# An antibody Fv on a PhoE-like phosphatase

The surface we are looking at belongs to a broad-specificity, PhoE-like phosphatase from Shewanella. It consists of a helical face, mixing acidic, polar and greasy side chains, and the strands and loops beside it. Our binder, an antibody Fv, lies across both. Every structure and outcome here comes from computation, and none from experiment.

Here is the target: MKITIKTLFVFAIIMLNGNALSAAEQATLNETKSKTIIVVRHAEKHNDGTRDPALSKKGTIRATALINVLPKLPLSQAIASNYQRTQLTLKPIADANNISIDIVGTADGLQEHITQIVELVNSSDGNSIVAGHSNTVPLIISALGGPKITPLTESDYGDLYLLSVKVTGEVSLEKHHFGK

And here is the starting antibody: VH: EVQLVESGPALVKPTQTLTLTCSFSGFSLSTSGMGVSWIRQPPGKALEWLALIGRRLGSDYITYSSSLKTRLTISKDTSKSQVVLTMTNMDPVDTATYYCARTSATRKHPSWAFDLWGRGTLVTVSS VL: QPVLTQPPSASGTPGQRVTISCSGSSSIIGLASISWYQQVPGTAPKLLIYGSKKRPSGVPDRFSGSKSATSASLAISGLQSEDEADYYCAANDLRYPGRFVFGGGTKLTVL

This is the structural model for those sequences.
Amino acid sequence: MKITIKTLFVFAIIMLNGNALSAAEQATLNETKSKTIIVVRHAEKHNDGTRDPALSKKGTIRATALINVLPKLPLSQAIASNYQRTQLTLKPIADANNISIDIVGTADGLQEHITQIVELVNSSDGNSIVAGHSNTVPLIISALGGPKITPLTESDYGDLYLLSVKVTGEVSLEKHHFGK
Amino acid sequence: EVQLVESGPALVKPTQTLTLTCSFSGFSLSTSGMGVSWIRQPPGKALEWLALIGRRLGSDYITYSSSLKTRLTISKDTSKSQVVLTMTNMDPVDTATYYCARTSATRKHPSWAFDLWGRGTLVTVSS
Amino acid sequence: QPVLTQPPSASGTPGQRVTISCSGSSSIIGLASISWYQQVPGTAPKLLIYGSKKRPSGVPDRFSGSKSATSASLAISGLQSEDEADYYCAANDLRYPGRFVFGGGTKLTVL
């Protein structure tokens, strides 16, 4: 008969009554192992007429605020597009976690862009953060096995999507907010 | 040197259970992103993927072909560097060359693919 | 069951460029990583392309791959007689990692 010490605070109370965990209860404990994937849209950009503007002052403040929303979540992977606004959105939290930003380009089209992002996420057992665009954030979430989300509007810069992916392949979604 | 070798019976009678063993070397199934698949090919026909066993989130990760799931069981013996496939209720249409293949996805090479194949073993199902 | 469709045969002469297609629905190919395999008759398959367009070490750069929402393609430039083989595409569904479907295969003849 096998007893798992760390997840057994409740089951230790049961064991004080002389019974060990069932096989079904141990299977449930094994299914609680998971990883977290954070998906955000890039923060506010300059409206300077260029093709690849940097973040505005408001956007820079929002990017820094991302650190404070995820205070105990160790990240092992940060993923952005070839546009600097996605990279600059992740830079503060990537630096805080001492990780580099993996860049996935858009030159091969939308479907391949989503495919490459999701393959990088799926290849890691650690927690990931992804910065995308209003049109790609919903697609990334869907391709990770998450639910369909409401389309992002032009004013939706602070939405933070938290996916929990279990060993079983089950995916759950929480919506949070970062910045201002 | 990374190698995979299939072993099992050359002849199985209809209704019997097939057991195939994949003996591998040069990698470990304890490594995240590493796995072994079974693929079959009936004579003169296309490749068909059957099952995968790999490592994900610190646990074994197993997937099966949806059409054959009820007949297949894949398992591993890490101490022997072996993967075992069982397939129940064999039928003459299951006559094929059976391959095991390393199936990996890592951060450097994040796409799942069959990057190394065994030579295959022919299994004939006949009465 | 998902289906990946390949032409049953293709041909070319030495030095030409040949393209082999792999077609399916957007639910199969659009959300999938595509890989390509070469099988010389009587031998095990060999990986040519993974991640839709990437080559493993040792595969010549005359082999290239591409993908769209409903199809993938393998291109072989500078065709050589040793390229005569069967070619298979495979799809791995991103939502269900580690599940695969093969195409029906294409027999390439070098004339």
């Amino acid at each position: 008969m096998k007893i798992t010490i760390k997840t057994l605070f409740v089951f230790a109370i049961i064991m004080l009554n002389g019974n060990a965990l069932s096989a079904a209860e141990q299977a449930t404990l094994n299914e609680t192992k998971s990883k977290t994937i954070i998906v955000v849209r890039h923060a506010e950009k300059h409206n300077d007429g260029t093709r690849d503007p940097a973040l505005s002052k408001k956007g820079t403040i929002r990017a820094t605020a991302l650190i404070n929303v995820l205070p105990k979540l160790p990240l092992s992977q940060a993923i952005a597009s070839n546009y600097q606004r996605t990279q600059l959105t992740l830079k503060p939290i990537a630096d805080a976690n001492n990780i580099s930003i993996d860049i996935v380009g858009t030159a091969d089209g939308l479907q391949e862009h989503i495919t490459q992002i999701v393959e990088l996420v799926n290849s890691s057992d650690g927690n990931s953060i992804v910065a995308g665009h209003s049109n790609t954030v919903p697609l990334i979430i869907s391709a990770l096995g998450g639910p369909k989300i409401t389309p992002l509007t032009e004013s939706d810069y602070g939405d933070l999507y938290l996916l929990s992916v279990k060993v079983t392949g089950e995916v759950s979604l929480e919506k949070h907010h970062f910045g201002k | 040197e990374v190698q995979l070798v299939e072993s099992g019976p050359a002849l199985v009678k209809p209704t019997q259970t097939l057991t195939l063993t994949c003996s591998f070397s040069g990698f470990s199934l304890s490594t995240s992103g590493m796995g072994v698949s079974w693929i079959r090919q009936p004579p003169g026909k296309a490749l068909e993927w059957l099952a995968l066993i790999g490592r994900r989130l610190g646990s074994d990760y197993i997937t099966y072909s949806s059409s054959l799931k009820t007949r297949l069981t894949i398992s591993k013996d890490t101490s022997k560097s072996q993967v075992v496939l069982t397939m129940t209720n064999m039928d003459p249409v299951d006559t094929a060359t059976y391959y095991c293949a390393r199936t990996s996805a890592t951060r450097k090479h994040p796409s799942w693919a069959f990057d190394l194949w065994g030579r295959g073993t022919l299994v004939t199902v006949s009465s | 069951q998902p289906v990946l469709t390949q032409p049953p045969s293709a041909s070319g002469t030495p030095g030409q460029r040949v393209t082999i297609s792999c077609s399916g629905s957007s639910s199969i190919i659009g959300l999938a990583s595509i890989s390509w395999y070469q099988q010389v008759p009587g031998t095990a398959p060999k990986l040519l392309i993974y991640g839709s367009k990437k080559r493993p070490s040792g595969v010549p750069d005359r082999f290239s791959g591409s993908k769209s929402a409903t199809s993938a393609s393998l291109a072989i430039s500078g065709l050589q007689s040793e390229d005569e083989a069967d070619y298979y595409c495979a799809a791995n569904d991103l939502r269900y990692p580690g599940r695969f479907v093969f195409g029906g295969g294409t027999k390439l003849t070098v004339l």

Numbering runs sequentially along each chain, without an antibody numbering scheme. At the start, the light chain covers the target's helix around Thr115 and Glu119, CDR-H3 reaches Glu119, Leu120 and Asp102, and CDR-H2 rests on Lys35, Asp125 and Val167. We compare each mutant with the baseline, meaning the best design so far.

## Around CDR-L1

With heavy-chain Gly54Met/light-chain Ala32Ser, the binder is predicted to bind the target more tightly. Heavy-chain position 54 makes no stable contact with either side chain, and light-chain position 32 only grazes target Thr115, before and after. Light-chain Leu94 even loses its packing against target Glu119. So the contacts don't explain the gain, and we can't credit either change separately. Both enter the baseline.

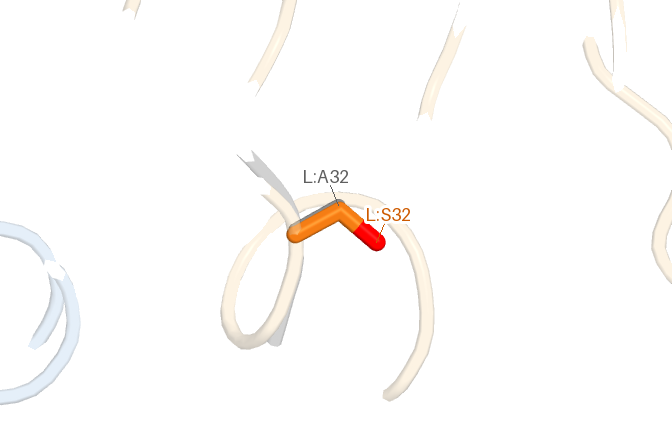
Light-chain Ala32Ser, with the old side chain gray and the new one orange; target residues, blue in these close-ups, are too distant to appear here. Dashes in these pictures mark polar contacts in a single prediction; the text counts only contacts that most of the models share.

The computed affinity of the light-chain Ile28Asp mutant comes out ahead of the baseline. Neither side chain holds a contact with the target, but the interface shifts. Heavy-chain Arg56 gains a hydrogen bond to the backbone of target Asn122, and heavy-chain Trp112 gains one to Ser123, while heavy-chain Pro110 and Ser111 let go of the helix. The effect is presumably indirect, perhaps through the shape of CDR-L1. We keep Asp28.

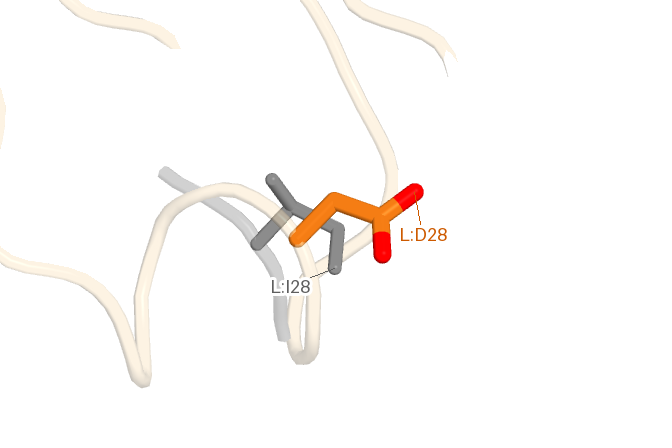
Light-chain Ile28Asp, with no target residue near enough to draw.

## CDR-H3 at the end of the helix

According to the prediction, heavy-chain Ser104Gly/Ala105Met makes the binder far worse at holding the target. Position 104 has no lasting contact either way, and methionine merely brushes target Asn122, Ser123 and Ser124, as alanine does. Heavy-chain Arg56 loses its bond to Asn122, and light-chain Arg95 its backbone bond to target Ala143. Glycine may loosen the loop, though that is an inference.

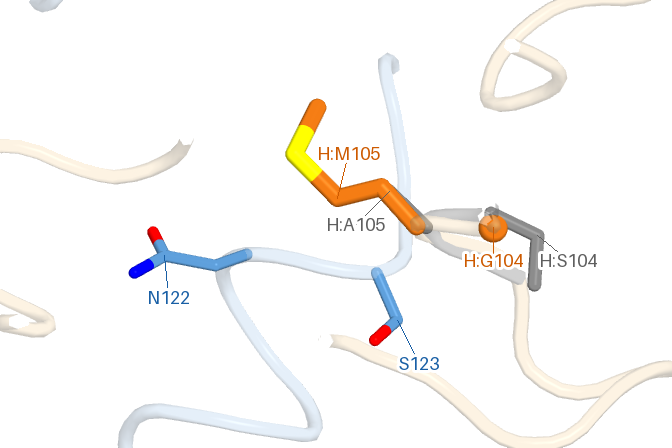
Heavy-chain Ser104Gly/Ala105Met beside target Asn122 and Ser123.

With heavy-chain Ala105Met/light-chain Pro97Leu, the modelled binder appears to bind less tightly. The proline, in CDR-L3, sits against target Asn122, and leucine gives up that contact, while the methionine still only skims the surface. Heavy-chain Arg56 and Trp112 lose their bonds to target Asn122 and Ser123. Either change could be responsible.

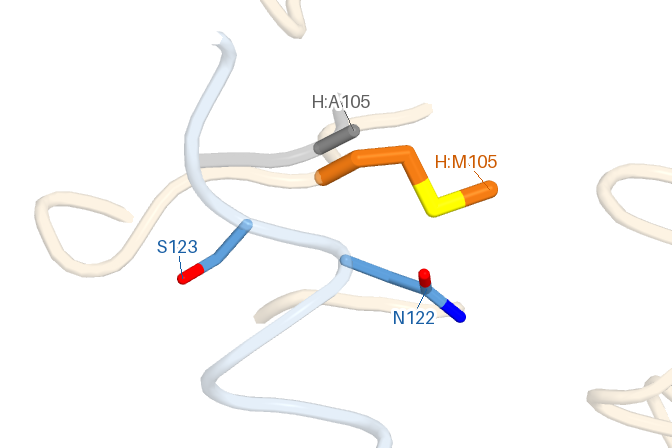
Heavy-chain Ala105Met, from the mutant that also has light-chain Pro97Leu, near target Asn122 and Ser123.

Now take heavy-chain Ala105Met alone: its predicted affinity falls behind the baseline. This time methionine does pack against target Asn122 and Ser123, and heavy-chain Pro110 and Ser111 return to the helix. But the Arg56 and Trp112 hydrogen bonds go again, as does light-chain Leu31's contact with target Ala143. In this setting, the extra bulk seems to cost more than it brings. The milder loss also suggests that Ser104Gly added to the earlier damage.

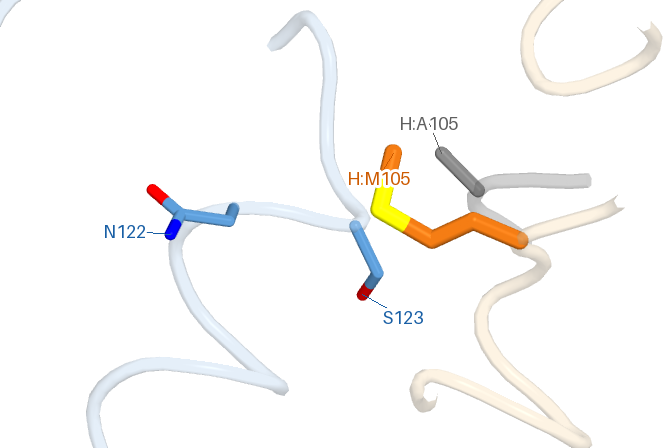
Heavy-chain Ala105Met with target Asn122 and Ser123.

Heavy-chain Ala105Phe/Arg107Lys is predicted to leave the binder worse at holding the target. The phenylalanine ring hardly engages target Asn122 and Ser123. Lysine keeps arginine's salt bridge to target Asp102, but it leans on Gln77 without a hydrogen bond and no longer packs on Leu120. Heavy-chain Arg56 and Trp112 again lose their bonds, as with methionine alone, so bulk at 105 is a plausible contributor.

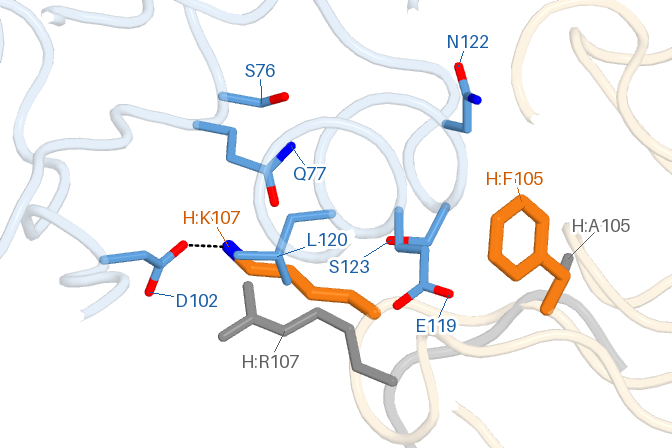
Heavy-chain Ala105Phe/Arg107Lys among target residues including Gln77, Asp102, Leu120, Asn122 and Ser123.

## CDR-L3

With light-chain Leu94Thr/Arg95Ser, the binder is expected to bind about as tightly as before. Threonine gives up leucine's packing on target Thr115, keeps the contacts with Val118 and Asn122, and adds a hydrogen bond to the backbone of Ala143. Serine preserves the backbone bond to Ala143 but loses arginine's packing there and on Gly145. With new hydrogen bonds elsewhere in the light chain, this looks like an even trade of packing for polar contacts. The baseline stays.

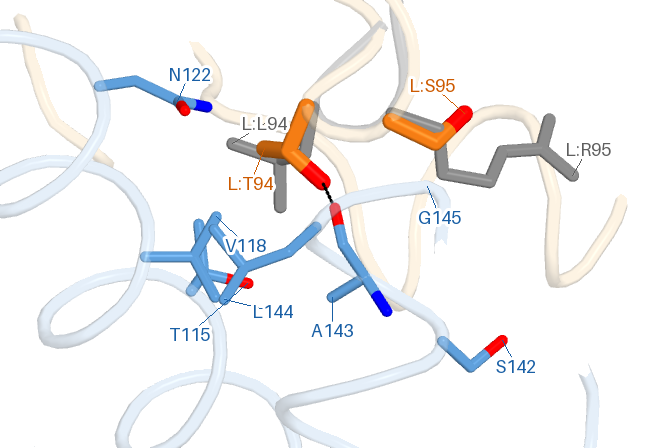
Light-chain Leu94Thr/Arg95Ser near target Thr115, Val118, Asn122, Ala143 and Gly145.

## CDR-H2 and the strands

The modelled affinity of heavy-chain Arg56Lys comes out behind the baseline. Like arginine, lysine sits near the positive charge of target Lys35 and bonds to the backbone of Asn122. It even adds a salt bridge to Asp125, so the contacts don't account for the loss. Arginine's flat, more widely spread charge may simply suit this spot better.

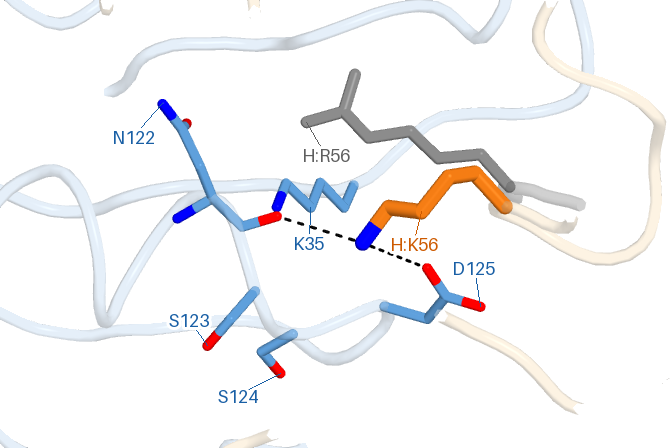
Heavy-chain Arg56Lys with target Lys35 and Asn122 through Asp125.

In the prediction, heavy-chain Leu57His/Ser59Trp makes the binder much worse at holding the target. Leucine lies across target Ser34, Lys35, Asp125 and Val167. Histidine retains the packing only on Lys35, though it keeps the backbone bond to Asp125 and adds a bond to the backbone of Ser124. Tryptophan spreads beyond serine's contact with Val167 onto Lys33, Ser34 and Lys166. Perhaps the leucine's nonpolar fit is missed, or the large ring displaces the loop; this pair can't tell us which.

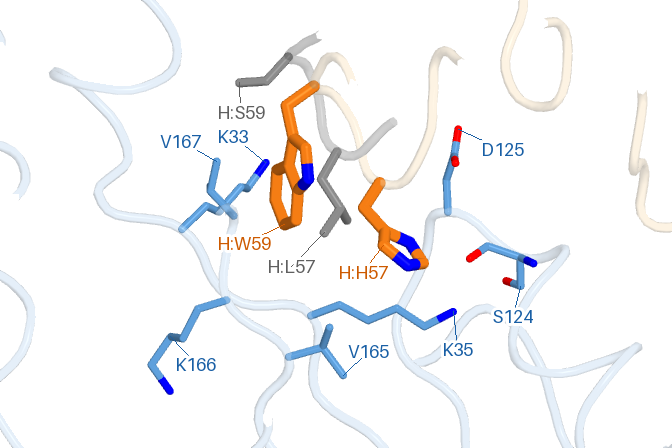
Heavy-chain Leu57His/Ser59Trp beside target residues including Lys33, Lys35, Asp125, Lys166 and Val167.

## The loops around target Asn122

With heavy-chain Ala105Met/light-chain Phe100Ala, the binder is predicted to bind more tightly. As in the single mutant, methionine packs on target Asn122 and Ser123, heavy-chain Pro110 and Ser111 regain the helix, and Trp112 loses its bond. But here heavy-chain Arg56 stays bonded to Asn122.

Light-chain position 100 has no stable target contact as either residue, yet trimming it turns the methionine's predicted loss into a gain. It may give the neighbouring loops room to settle. We haven't seen Phe100Ala alone, so we can't say whether it needs the methionine. Both changes join the baseline.

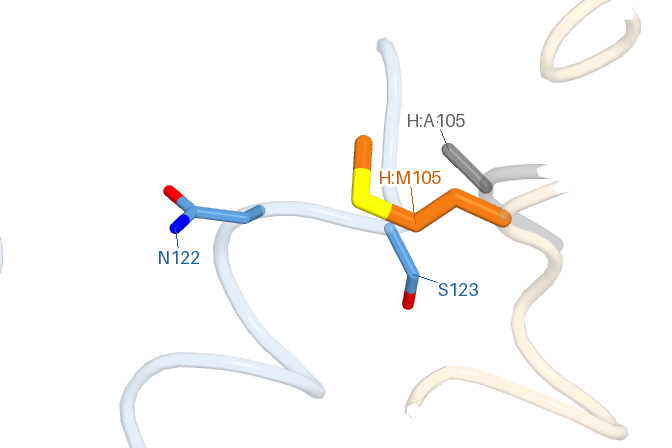
Heavy-chain Ala105Met, from the mutant that also has light-chain Phe100Ala, with target Asn122 and Ser123.

For light-chain Ser32Phe/Pro97Leu, the computed affinity trails this new baseline. By now the backbone of Ser32 bonds to target Thr115, whereas phenylalanine only grazes it. Leucine again abandons proline's contact with target Asn122, and heavy-chain Arg56 and light-chain Leu94 lose their bonds to that residue too. Proline's rigid ring may help organize this patch, although its replacement is never tested alone.

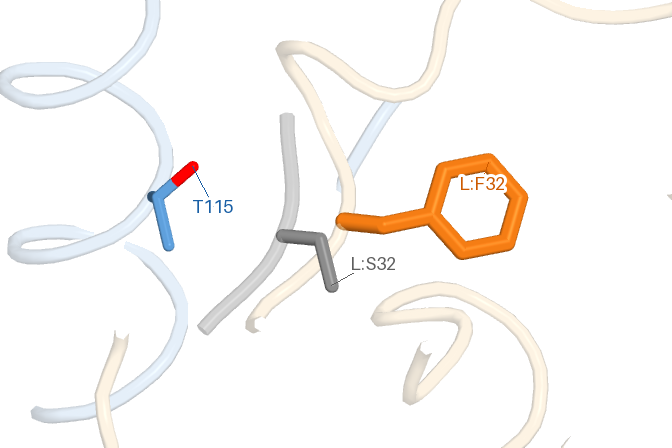
Light-chain Ser32Phe next to target Thr115.

## Polar contacts around the rim

According to the prediction, heavy-chain Ser32Arg/Asp60Leu makes the binder no better or worse at holding the target. Serine's hydrogen bond to target Asp125 gives way to arginine packing, with no salt bridge despite the opposite charges. Position 60 only brushes target Val167 either way. These sites appear tolerant, unless the effects cancel, and we keep neither change.

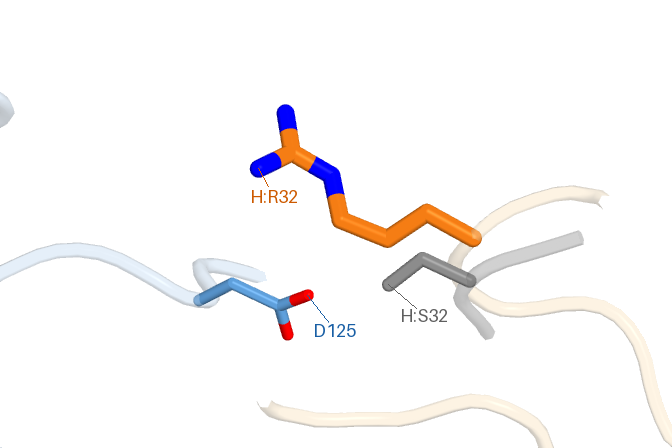
Heavy-chain Ser32Arg next to target Asp125.

With heavy-chain Arg107Ser, the modelled binder holds on about as tightly. Arginine's salt bridge to target Asp102 and its contacts with Gln77 disappear, leaving a serine that just skims Ser123. Light-chain hydrogen bonds appear at target Glu112, Thr115 and Ala143 and may compensate. A salt bridge can also be worth little when it must compete with water. The baseline retains arginine.

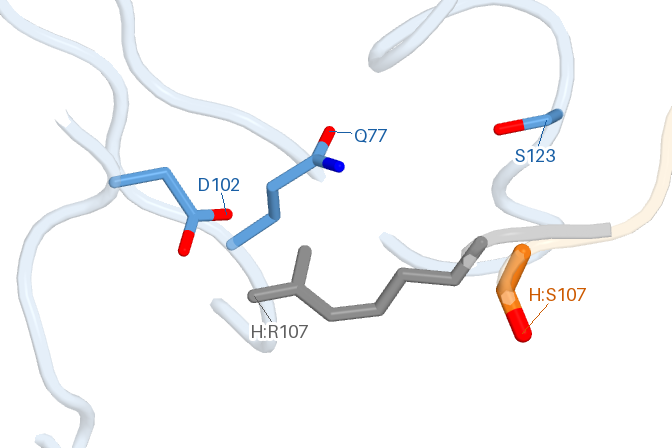
Heavy-chain Arg107Ser with target Gln77, Asp102 and Ser123.

## Along the helix

The predicted affinity of heavy-chain Arg56Gln/Pro110Trp comes out far behind the baseline. Arginine bonds to the backbone of target Asn122, and proline nestles against Glu119 and Leu120. The mutant has no reliable bound position, so we can't describe its contacts. Tryptophan might crowd the helix, or glutamine might be a poor substitute for arginine.

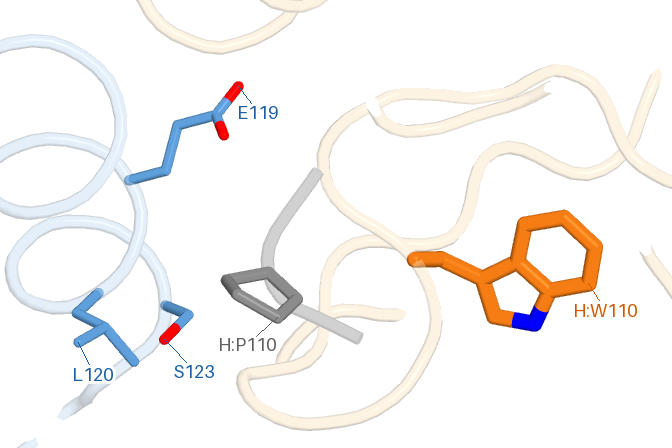
Heavy-chain Pro110Trp, with the mutant laid onto the baseline's pose, near target Glu119, Leu120 and Ser123.

Light-chain Ser32Arg is predicted to make little difference to the binder's hold. The backbone bond to target Thr115 is lost, and arginine makes only glancing contact. That bond therefore seems dispensable, which casts more suspicion on Pro97Leu in the earlier pair, without clearing phenylalanine. The baseline is unchanged.

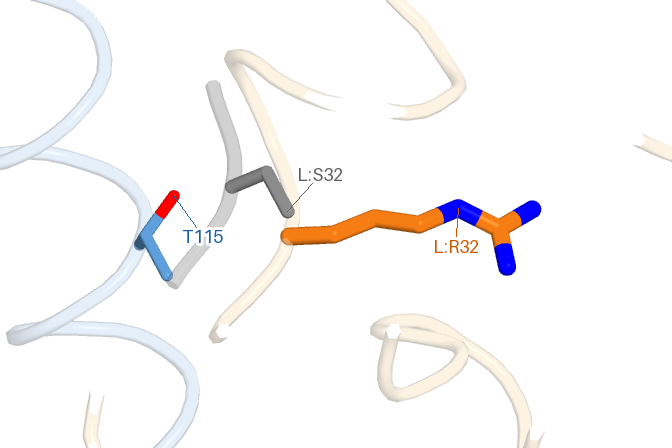
Light-chain Ser32Arg beside target Thr115.

## What this surface asks of a binder

The best design carries heavy-chain Gly54Met/Ala105Met and light-chain Ile28Asp/Ala32Ser/Phe100Ala. It is predicted to bind far better than the start, with a confidently modelled interface.

Here is its sequence: VH: EVQLVESGPALVKPTQTLTLTCSFSGFSLSTSGMGVSWIRQPPGKALEWLALIMRRLGSDYITYSSSLKTRLTISKDTSKSQVVLTMTNMDPVDTATYYCARTSMTRKHPSWAFDLWGRGTLVTVSS VL: QPVLTQPPSASGTPGQRVTISCSGSSSDIGLSSISWYQQVPGTAPKLLIYGSKKRPSGVPDRFSGSKSATSASLAISGLQSEDEADYYCAANDLRYPGRAVFGGGTKLTVL

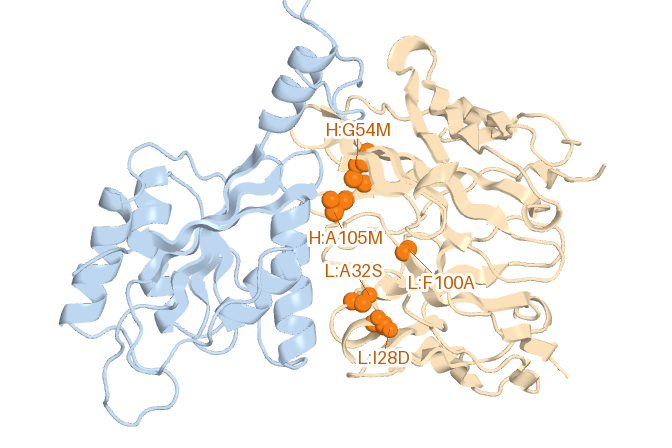
The final complex, with the target pale blue, the binder pale orange and the changed side chains as orange spheres.

The predictions favor a close fit along the target's helix from Thr115 to Ser123, especially around Asn122. That means arginine at heavy-chain 56 and, on less direct evidence, compact prolines at heavy-chain 110 and light-chain 97. Light-chain Leu94 packs on the helix, and heavy-chain Ser111 and light-chain Ser33 offer hydroxyls to target Glu119. On the strands, the favored pairing is a nonpolar leucine at heavy-chain 57 with a small serine at 59.

Residues without target contacts matter too. The predictions favor aspartate at light-chain 28, and methionine at heavy-chain 105 when light-chain 100 is alanine. Heavy-chain 107 and position 32 of either chain look more forgiving.

What they discourage is bulk at heavy-chain 105 while light-chain Phe100 remains, lysine at heavy-chain 56 and, probably, glycine at heavy-chain 104. Every mutant that introduces a large aromatic ring is also predicted to bind less well, though always alongside another change. On this surface, an added contact or salt bridge is not enough reason to expect tighter binding.